A phenylalanine on a helical stretch of Putative VP5 marks the site considered here, with methionines, aspartates and a set of strands nearby. This protein is the target, and the binder is a 126-residue nanobody.

Target sequence: MKYGIYAIFDAVSGVFTAPTIDLADSAAARNFRKMCADAGSMVNFAPADFAIYRIGDFDVETGAITPLSPVMCVLRGSDVKGDENV

Starting binder: EVQLVESGGGLVQPGGSLRLSCAASGRTPVFYLMAWYRQAPGKGRELVAGIRLSGSTKYADSVKGRFTISRDNAKNTLYLQMNSLRPEDTAVYYCAAAKLFVYLGRIDDPDSFDYWGQGTLVTVSS

Folding the sequences together gives this model.
């Protein structure tokens, strides 16, 4: 069973955050949307500067890490519409 | 050694204006985020306004429409224009700056900032 490895890219600083793992791209995207809406998060400051990427896979049975090359953009902050009907 | 030095505080009547400045000196890194915090007597520090290197800004609800944050990226200088001042704006105002992060942190958490000034007192007389 493999999980995604995700990191947030900040286009202003030009670096990725420390990575996390999540069950699927949809779960990582949901968490990123919450950060975009959270007034205290750095992402809420200017969501258009940020995007969440899948940078690899983590196998929970073996501990193996497989990097993605190239890394895959999951969701851009510029495409987040905010709290519509949630 | 990086130093942030605030200036422009003082005593002002309600409805008046002040302009705060914060100059950075020493071997400064790139500050991708700068902010003004304030601390009223007996209270904790609270965010007033923040500005990213890109120029994007964020304000506390209590100061929106009255305060304007700005920065000069070439000089790492931060400003706060404070208009329509009220007695509840009385506080020590602190300049804060953050260098490049691997961990984003939170803008409303003082621990997200690497550098702090000594503060400048603003008193709005009743």
């Amino acid at each position: 069973m493999k999980y995604g490895i995700y990191a947030i890219f900040d286009a202003v600083s030009g670096v990725f955050t420390a990575p996390t793992i999540d069950l699927a791209d949809s779960a990582a995207a949901r968490n990123f949307r919450k950060m975009c809406a959270d007034a205290g998060s750095m992402v809420n400051f200017a969501p258009a500067d940020f995007a969440i990427y899948r940078i690899g896979d983590f196998d929970v049975e073996t501990g193996a890490i497989t990097p993605l090359s190239p890394v895959m953009c999951v969701l851009r902050g510029s495409d987040v519409k905010g709290d519509e009907n949630v | 050694e990086v130093q942030l030095v605030e200036s422009g505080g003082g005593l002002v009547q309600p409805g008046g204006s002040l302009r705060l400045s914060c100059a950075a000196s020493g071997r400064t890194p790139v500050f991708y985020l700068m902010a003004w915090y304030r601390q009223a007597p007996g209270k904790g520090r609270e965010l007033v306004a923040g500005i990213r290197l890109s120029g994007s800004t964020k304000y506390a609800d209590s100061v929106k429409g009255r305060f304007t944050i700005s920065r000069d990226n070439a000089k790492n200088t931060l400003y706060l224009q404070m208009n329509s001042l009220r007695p509840e704006d009385t506080a020590v105002y602190y300049c804060a700056a953050a260098k490049l992060f691997v961990y984003l942190g939170r803008i409303d958490d003082p621990d997200s900032f690497d550098y702090w000034g000594q503060g400048t007192l603003v008193t709005v007389s009743s």

Every structure and binding effect described here is computed rather than measured. Numbering runs sequentially along each chain, with no antibody scheme. Each mutant carries one substitution in the binder and is compared with the working design, the best so far.

## Mutant 1: position 106

Problem: Binder R106, in CDR3, forms a salt bridge with target D38 and rests against G40. Suppose we introduce R to Y at position 106. What happens to binding?

Solution: It is predicted to weaken, so R106 stays. The mutant cannot be placed reliably on the target, but a neutral tyrosine presumably cannot replace the charge pairing.

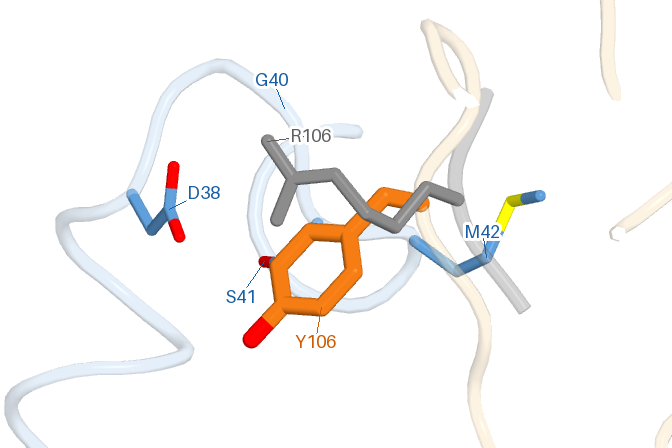
R to Y at position 106, with the old side chain gray, the new one orange, and target D38, G40, S41 and M42 blue. Each close-up shows one of several predicted models, with close polar atoms joined by dashes; the text follows the consensus of the predictions, so the two can differ.

## Mutant 2: position 108

Problem: Binder D108 lies against target G40. Is the effect of D to L at position 108 on affinity positive, negative or null?

Solution: Negative, by prediction, and D108 is kept. No dependable structure emerges, and the original contact does not explain the loss.

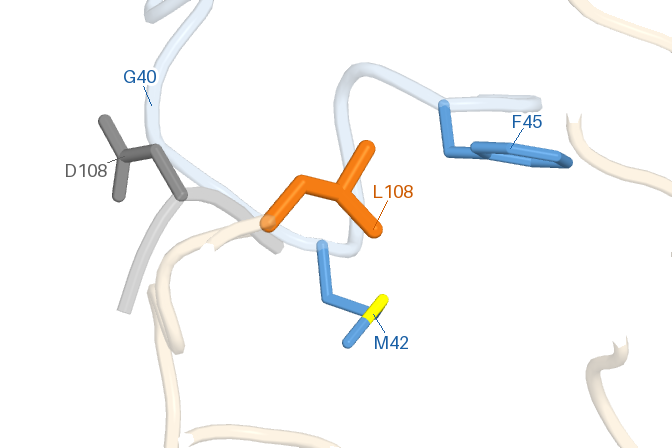
D to L at position 108, near target G40, M42 and F45.

## Mutant 3: position 104

Problem: Binder L104, in CDR3, touches target T17, M42 and F50. What consequence does L to G at position 104 have for binding?

Solution: Predicted binding becomes stronger, and G104 enters the working design. Glycine only grazes target M35, but the interface shifts around it. Binder Y32 gains a hydrogen bond to target D10 and contact with V15, while binder V102 loses its backbone hydrogen bond to target A18. A small, flexible residue may let the loop settle into a better overall fit.

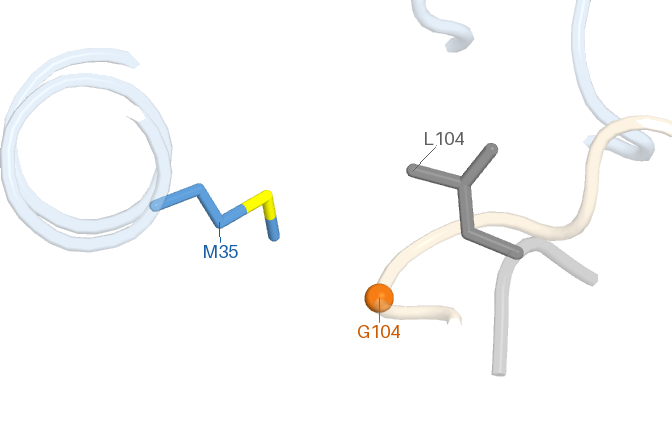
L to G at position 104, with the old binder laid onto the new pose beside target M35.

## Mutant 4: position 106

Problem: Binder R106 still pairs with target D38 and touches G40. Is R to F at position 106 tolerated without loss of affinity?

Solution: No, computed affinity falls sharply, and R106 stays. There is no trustworthy model of the complex. As with tyrosine, the missing positive charge is the likely cause.

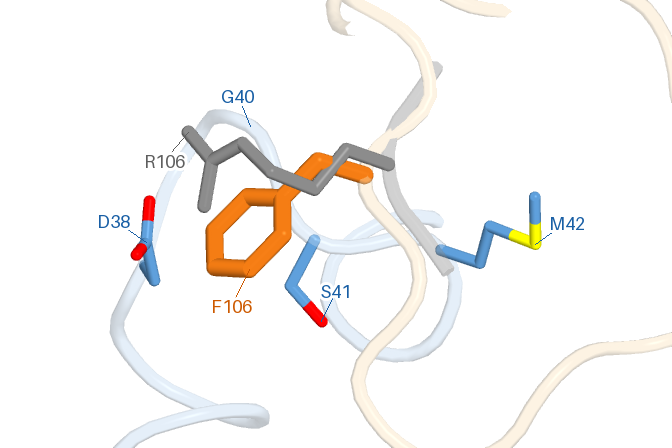
R to F at position 106, near target D38, G40, S41 and M42.

## Mutant 5: position 56

Problem: Binder S56, in CDR2, only brushes target F45, A46 and D49. If we change S to Y at position 56, do we lose affinity?

Solution: Yes, predicted affinity falls, so serine remains. Tyrosine sits against target F45 and A46, and binder F101 gains a backbone hydrogen bond to target A18, while binder K58 loses its packing against target A39. These contacts do not readily explain the decline.

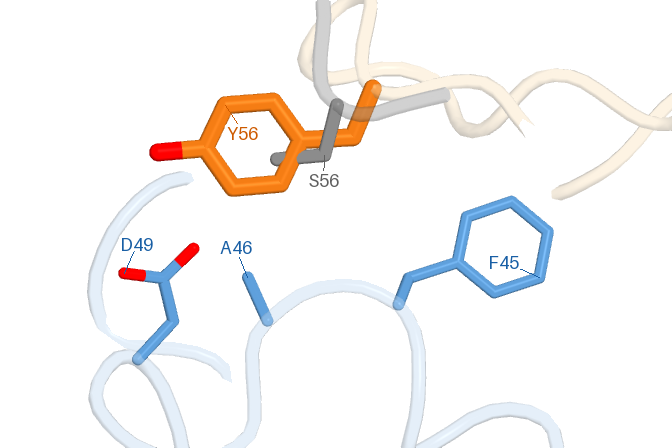
S to Y at position 56, beside target F45, A46 and D49.

## Mutant 6: position 103

Problem: Binder Y103, in CDR3, nestles among target A7, I8, T17, T20, M35 and I52. Suppose we introduce Y to H at position 103. What happens to binding?

Solution: It is predicted to weaken greatly, and Y103 is retained. The mutant's placement is uncertain, but a smaller, more polar ring probably suits this largely hydrophobic patch poorly.

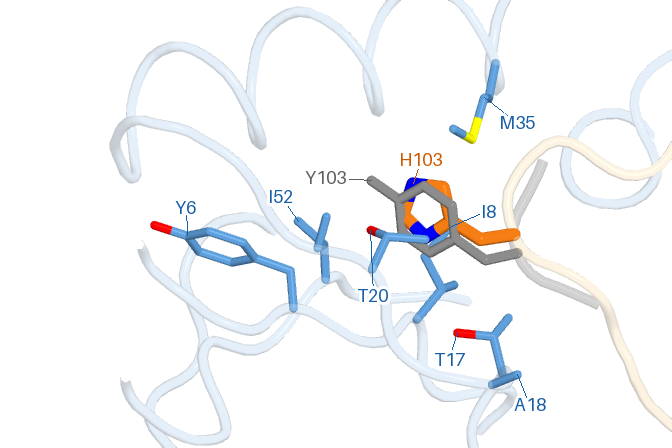
Y to H at position 103, among target I8, T17, T20, M35 and I52.

## Mutant 7: position 57

Problem: Binder T57 scarcely reaches target F45. Is the effect of T to V at position 57 positive, negative or null?

Solution: Essentially null in the prediction, so T57 stays. The similarly shaped valine makes the same faint contact, suggesting that the hydroxyl contributes little.

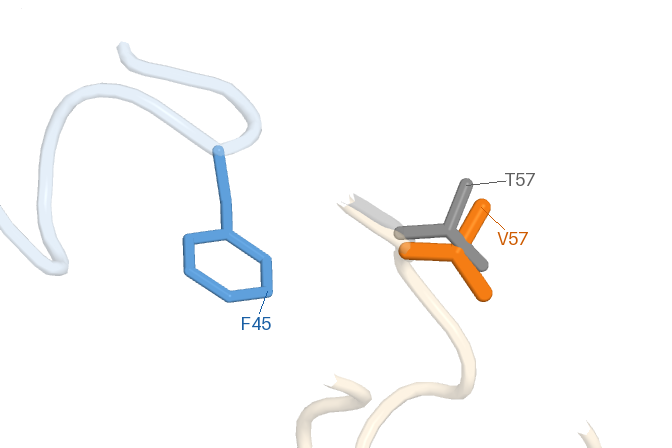
T to V at position 57, near target F45.

## Mutant 8: position 52

Problem: Binder R52, in CDR2, forms salt bridges with target D10 and D49 and leans on F45 and F50. What consequence does R to L at position 52 have?

Solution: Modelled binding becomes much stronger, and L52 joins the working design. Leucine keeps the F45 contact and gives up the salt bridges. Binder Y32 now reaches target M42 and binder L53 reaches target S13, while binder L33 leaves F45. Burying a charge means stripping away water, and the salt bridges may not repay that cost beside this hydrophobic surface.

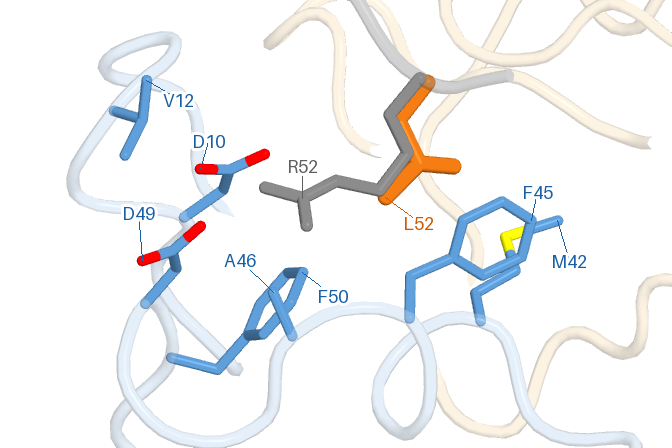
R to L at position 52, among target D10, M42, F45, D49 and F50.

## Mutant 9: position 33

Problem: Binder L33, in CDR1, touches target M42. Is L to A at position 33 tolerated without loss of affinity?

Solution: Yes, predicted affinity even improves, and A33 is carried forward. Alanine still touches M42, which gains binder L52 as a partner and loses binder F101. Leucine's particular shape may hinder the packing of its neighbours.

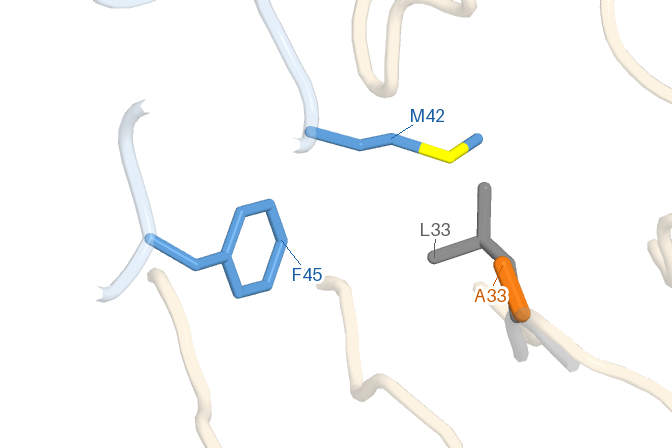
L to A at position 33, beside target M42 and F45.

## Mutant 10: position 106

Problem: Binder R106 retains its salt bridge to target D38 and its contact with G40. If we change R to I at position 106, do we lose affinity?

Solution: Yes, computed affinity drops steeply, so arginine remains. Isoleucine touches target G40 and S41 but cannot pair with D38. Aromatic and aliphatic replacements both lose ground, which points to the charge.

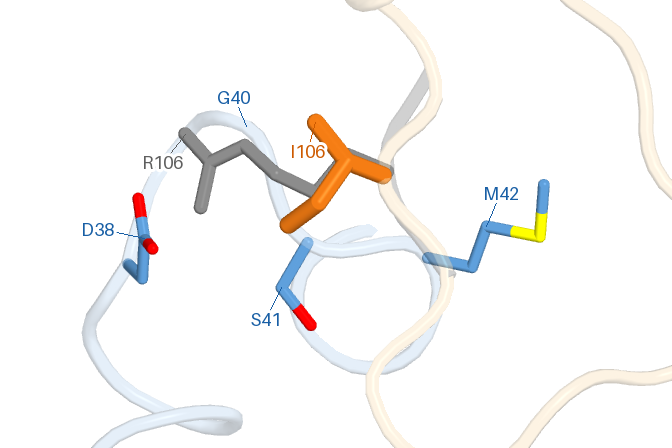
R to I at position 106, near target D38, G40, S41 and M42.

## Mutant 11: position 101

Problem: Binder F101 contacts target I8, D10, V15, T17 and F50, and forms a backbone hydrogen bond with A18. Suppose we introduce F to S at position 101. What happens to binding?

Solution: Little change is predicted, and F101 stays. Serine keeps only the T17 contact and the backbone bond. That bond may matter more than the ring, though the contacts leave unexplained why so much packing is dispensable.

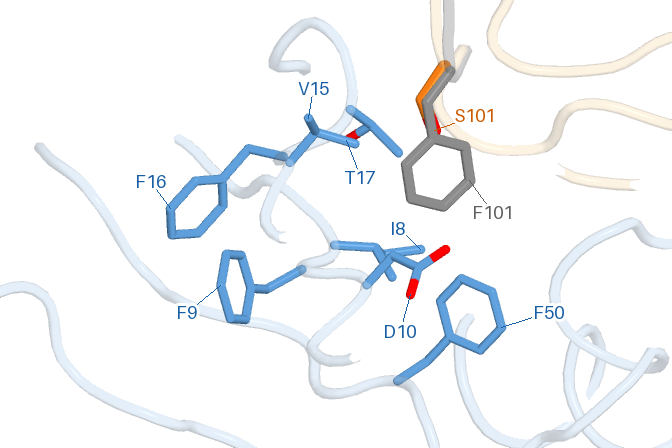
F to S at position 101, among target I8, D10, V15, T17 and F50.

## Mutant 12: position 53

Problem: Binder L53 rests on target S13. Is the effect of L to Q at position 53 positive, negative or null?

Solution: About null, as computed, and leucine is kept. Glutamine also meets S13, so this loop contact apparently needs no hydrophobic partner.

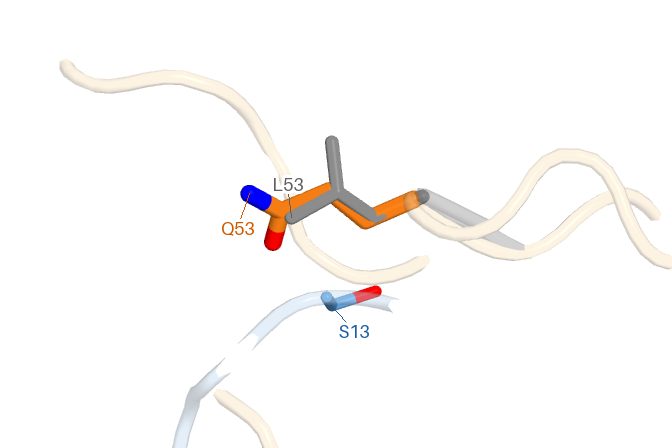
L to Q at position 53, beside target S13.

## Mutant 13: position 33

Problem: Binder A33 touches target M42. What consequence does A to Y at position 33 have?

Solution: Predicted binding is about unchanged, so A33 remains. Tyrosine reaches both target M42 and F45. Small size alone therefore seems not to explain alanine's advantage over leucine, and the flat ring may offset its bulk with added packing.

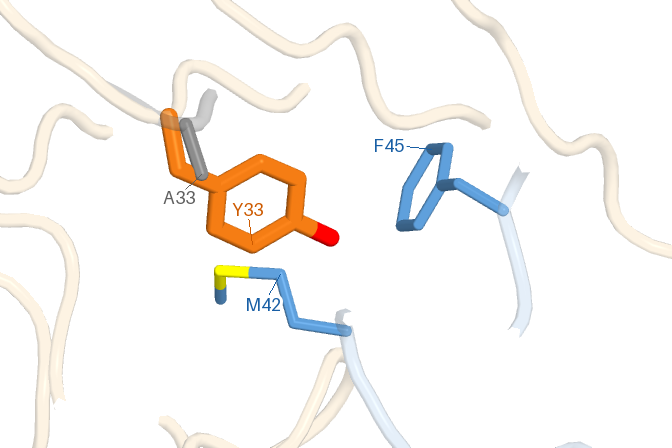
A to Y at position 33, beside target M42 and F45.

## Mutant 14: position 103

Problem: Binder Y103 sits against target I8, T17, T20, M35 and I52. Is Y to F at position 103 tolerated without loss of affinity?

Solution: Yes, with modelled affinity much the same, and the working design keeps tyrosine. Phenylalanine preserves those contacts and adds target A7. Together with the histidine result, this suggests that the hydrophobic ring matters and the hydroxyl is optional.

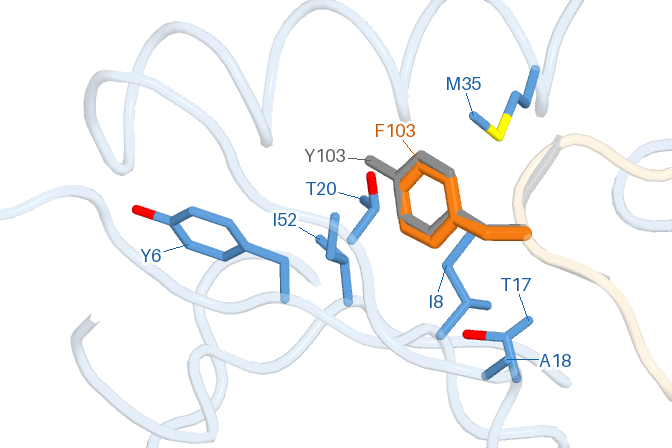
Y to F at position 103, among target I8, T17, T20, M35 and I52.

## Mutant 15: position 50

Problem: Binder G50 makes only glancing contact with target F45. If we change G to R at position 50, do we lose affinity?

Solution: Yes, the predicted loss is large, and glycine stays. No reliable bound arrangement is found. A long, charged side chain may have no room beside F45.

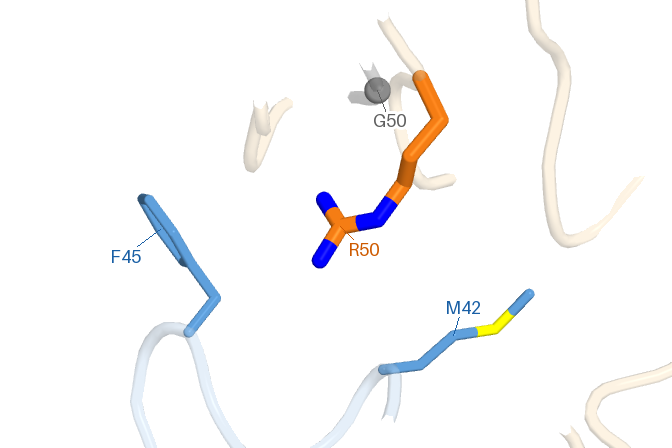
G to R at position 50, near target M42 and F45.

## Mutant 16: position 54

Problem: Binder S54 lies against target V12. Suppose we introduce S to N at position 54. What happens to binding?

Solution: It is expected to weaken, so S54 is retained. Asparagine keeps the V12 contact and adds packing and a hydrogen bond with target D10. The contacts do not account for the loss, though burying polar groups can cost more than a new bond returns.

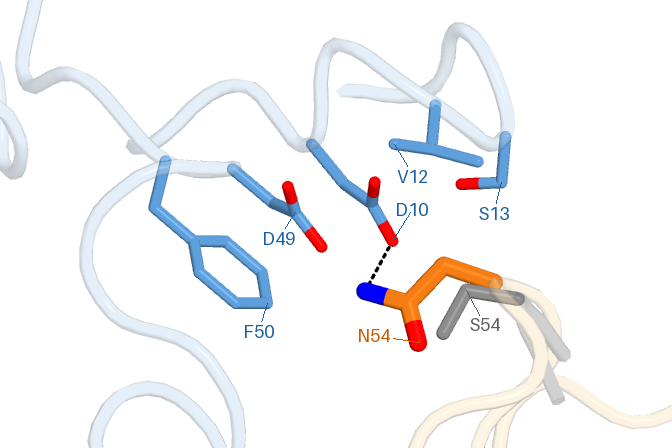
S to N at position 54, near target D10, V12 and S13.

## Mutant 17: position 58

Problem: Binder K58 hydrogen-bonds to target N44 and the backbone of A39, and lies along N44 and F45. Is the effect of K to I at position 58 positive, negative or null?

Solution: Negative in the prediction, so lysine stays. Isoleucine retains only the F45 contact, and losing the hydrogen bonds from lysine's tip is the likely cost.

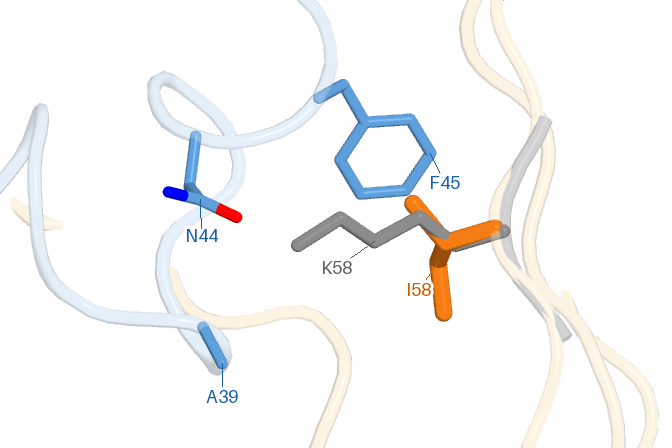
K to I at position 58, beside target A39, N44 and F45.

## Mutant 18: position 51

Problem: Binder I51 just skims target F45. What consequence does I to W at position 51 have for binding?

Solution: Hardly any is predicted, and I51 remains. Tryptophan's contact is equally marginal, suggesting that its extra bulk lies outside the interface.

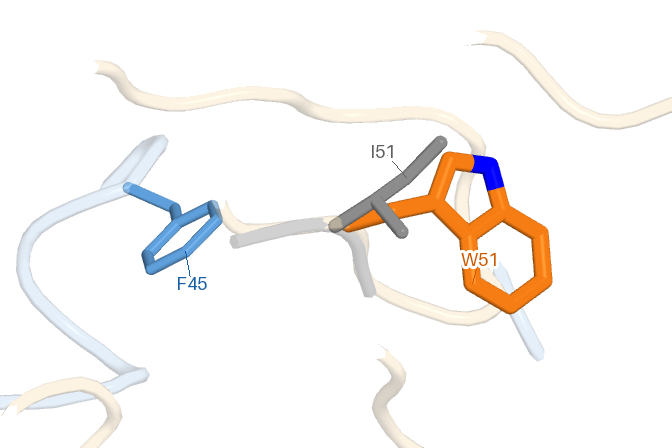
I to W at position 51, near target F45.

## Mutant 19: position 57

Problem: Binder T57 sits at the fringe of target F45. Is T to Y at position 57 tolerated without loss of affinity?

Solution: Yes, computed affinity is about level, and threonine is kept. Like valine, tyrosine hardly engages F45, so this side chain seems to matter little.

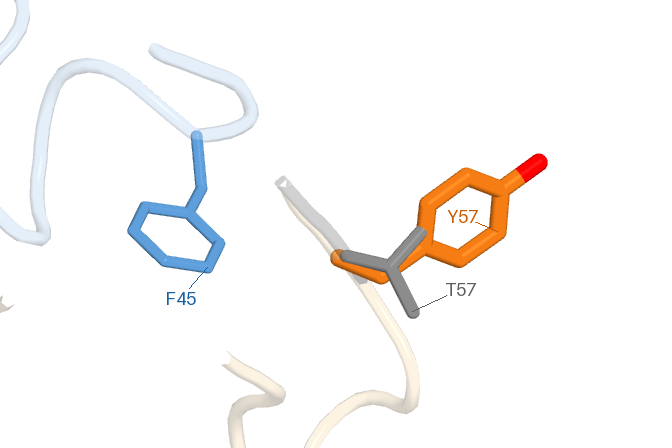
T to Y at position 57, near target F45.

## What the target wants

The best design combines L to G at position 104, R to L at position 52 and L to A at position 33. It is predicted to bind far better than the start, with a confidently modelled interface.

Final binder: EVQLVESGGGLVQPGGSLRLSCAASGRTPVFYAMAWYRQAPGKGRELVAGILLSGSTKYADSVKGRFTISRDNAKNTLYLQMNSLRPEDTAVYYCAAAKLFVYGGRIDDPDSFDYWGQGTLVTVSS

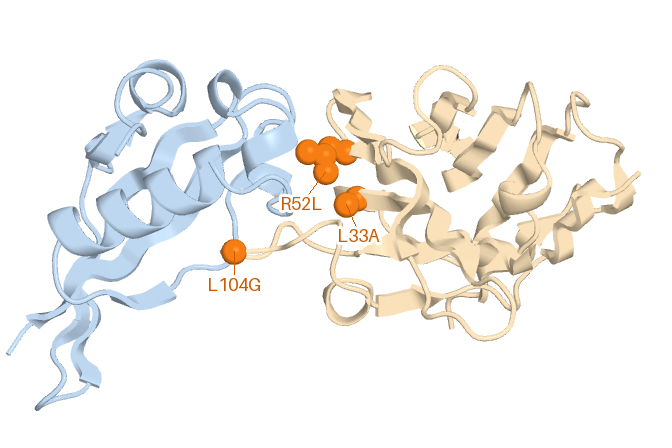
The whole final complex, with the target pale blue, the binder pale orange and the side chains that differ from the start as orange spheres.

The predictions favor hydrophobic cover for two target patches. Around target M42 and F45, binder L52 does much better than arginine and works alongside I107, while alanine or tyrosine suits position 33. Against target I8, M35 and I52, binder position 103 calls for tyrosine or phenylalanine, with glycine preferred to leucine at 104.

The favored polar links run from binder R106 to target D38 and from binder K58 to target A39 and N44. The final model also bonds binder Y32 to target D10, and the backbones of binder F101, G105 and I107 to target A18, M42 and G40, respectively. Binder positions 51, 53, 57 and 101 accept the substitutions tried without gain.

The predictions argue against uncharged, bulky replacements for R106, and against isoleucine at 58, histidine at 103, arginine at 50 and leucine at 108. They also favor keeping serine at 54 and 56, where the larger side chains tried add contacts yet weaken computed binding.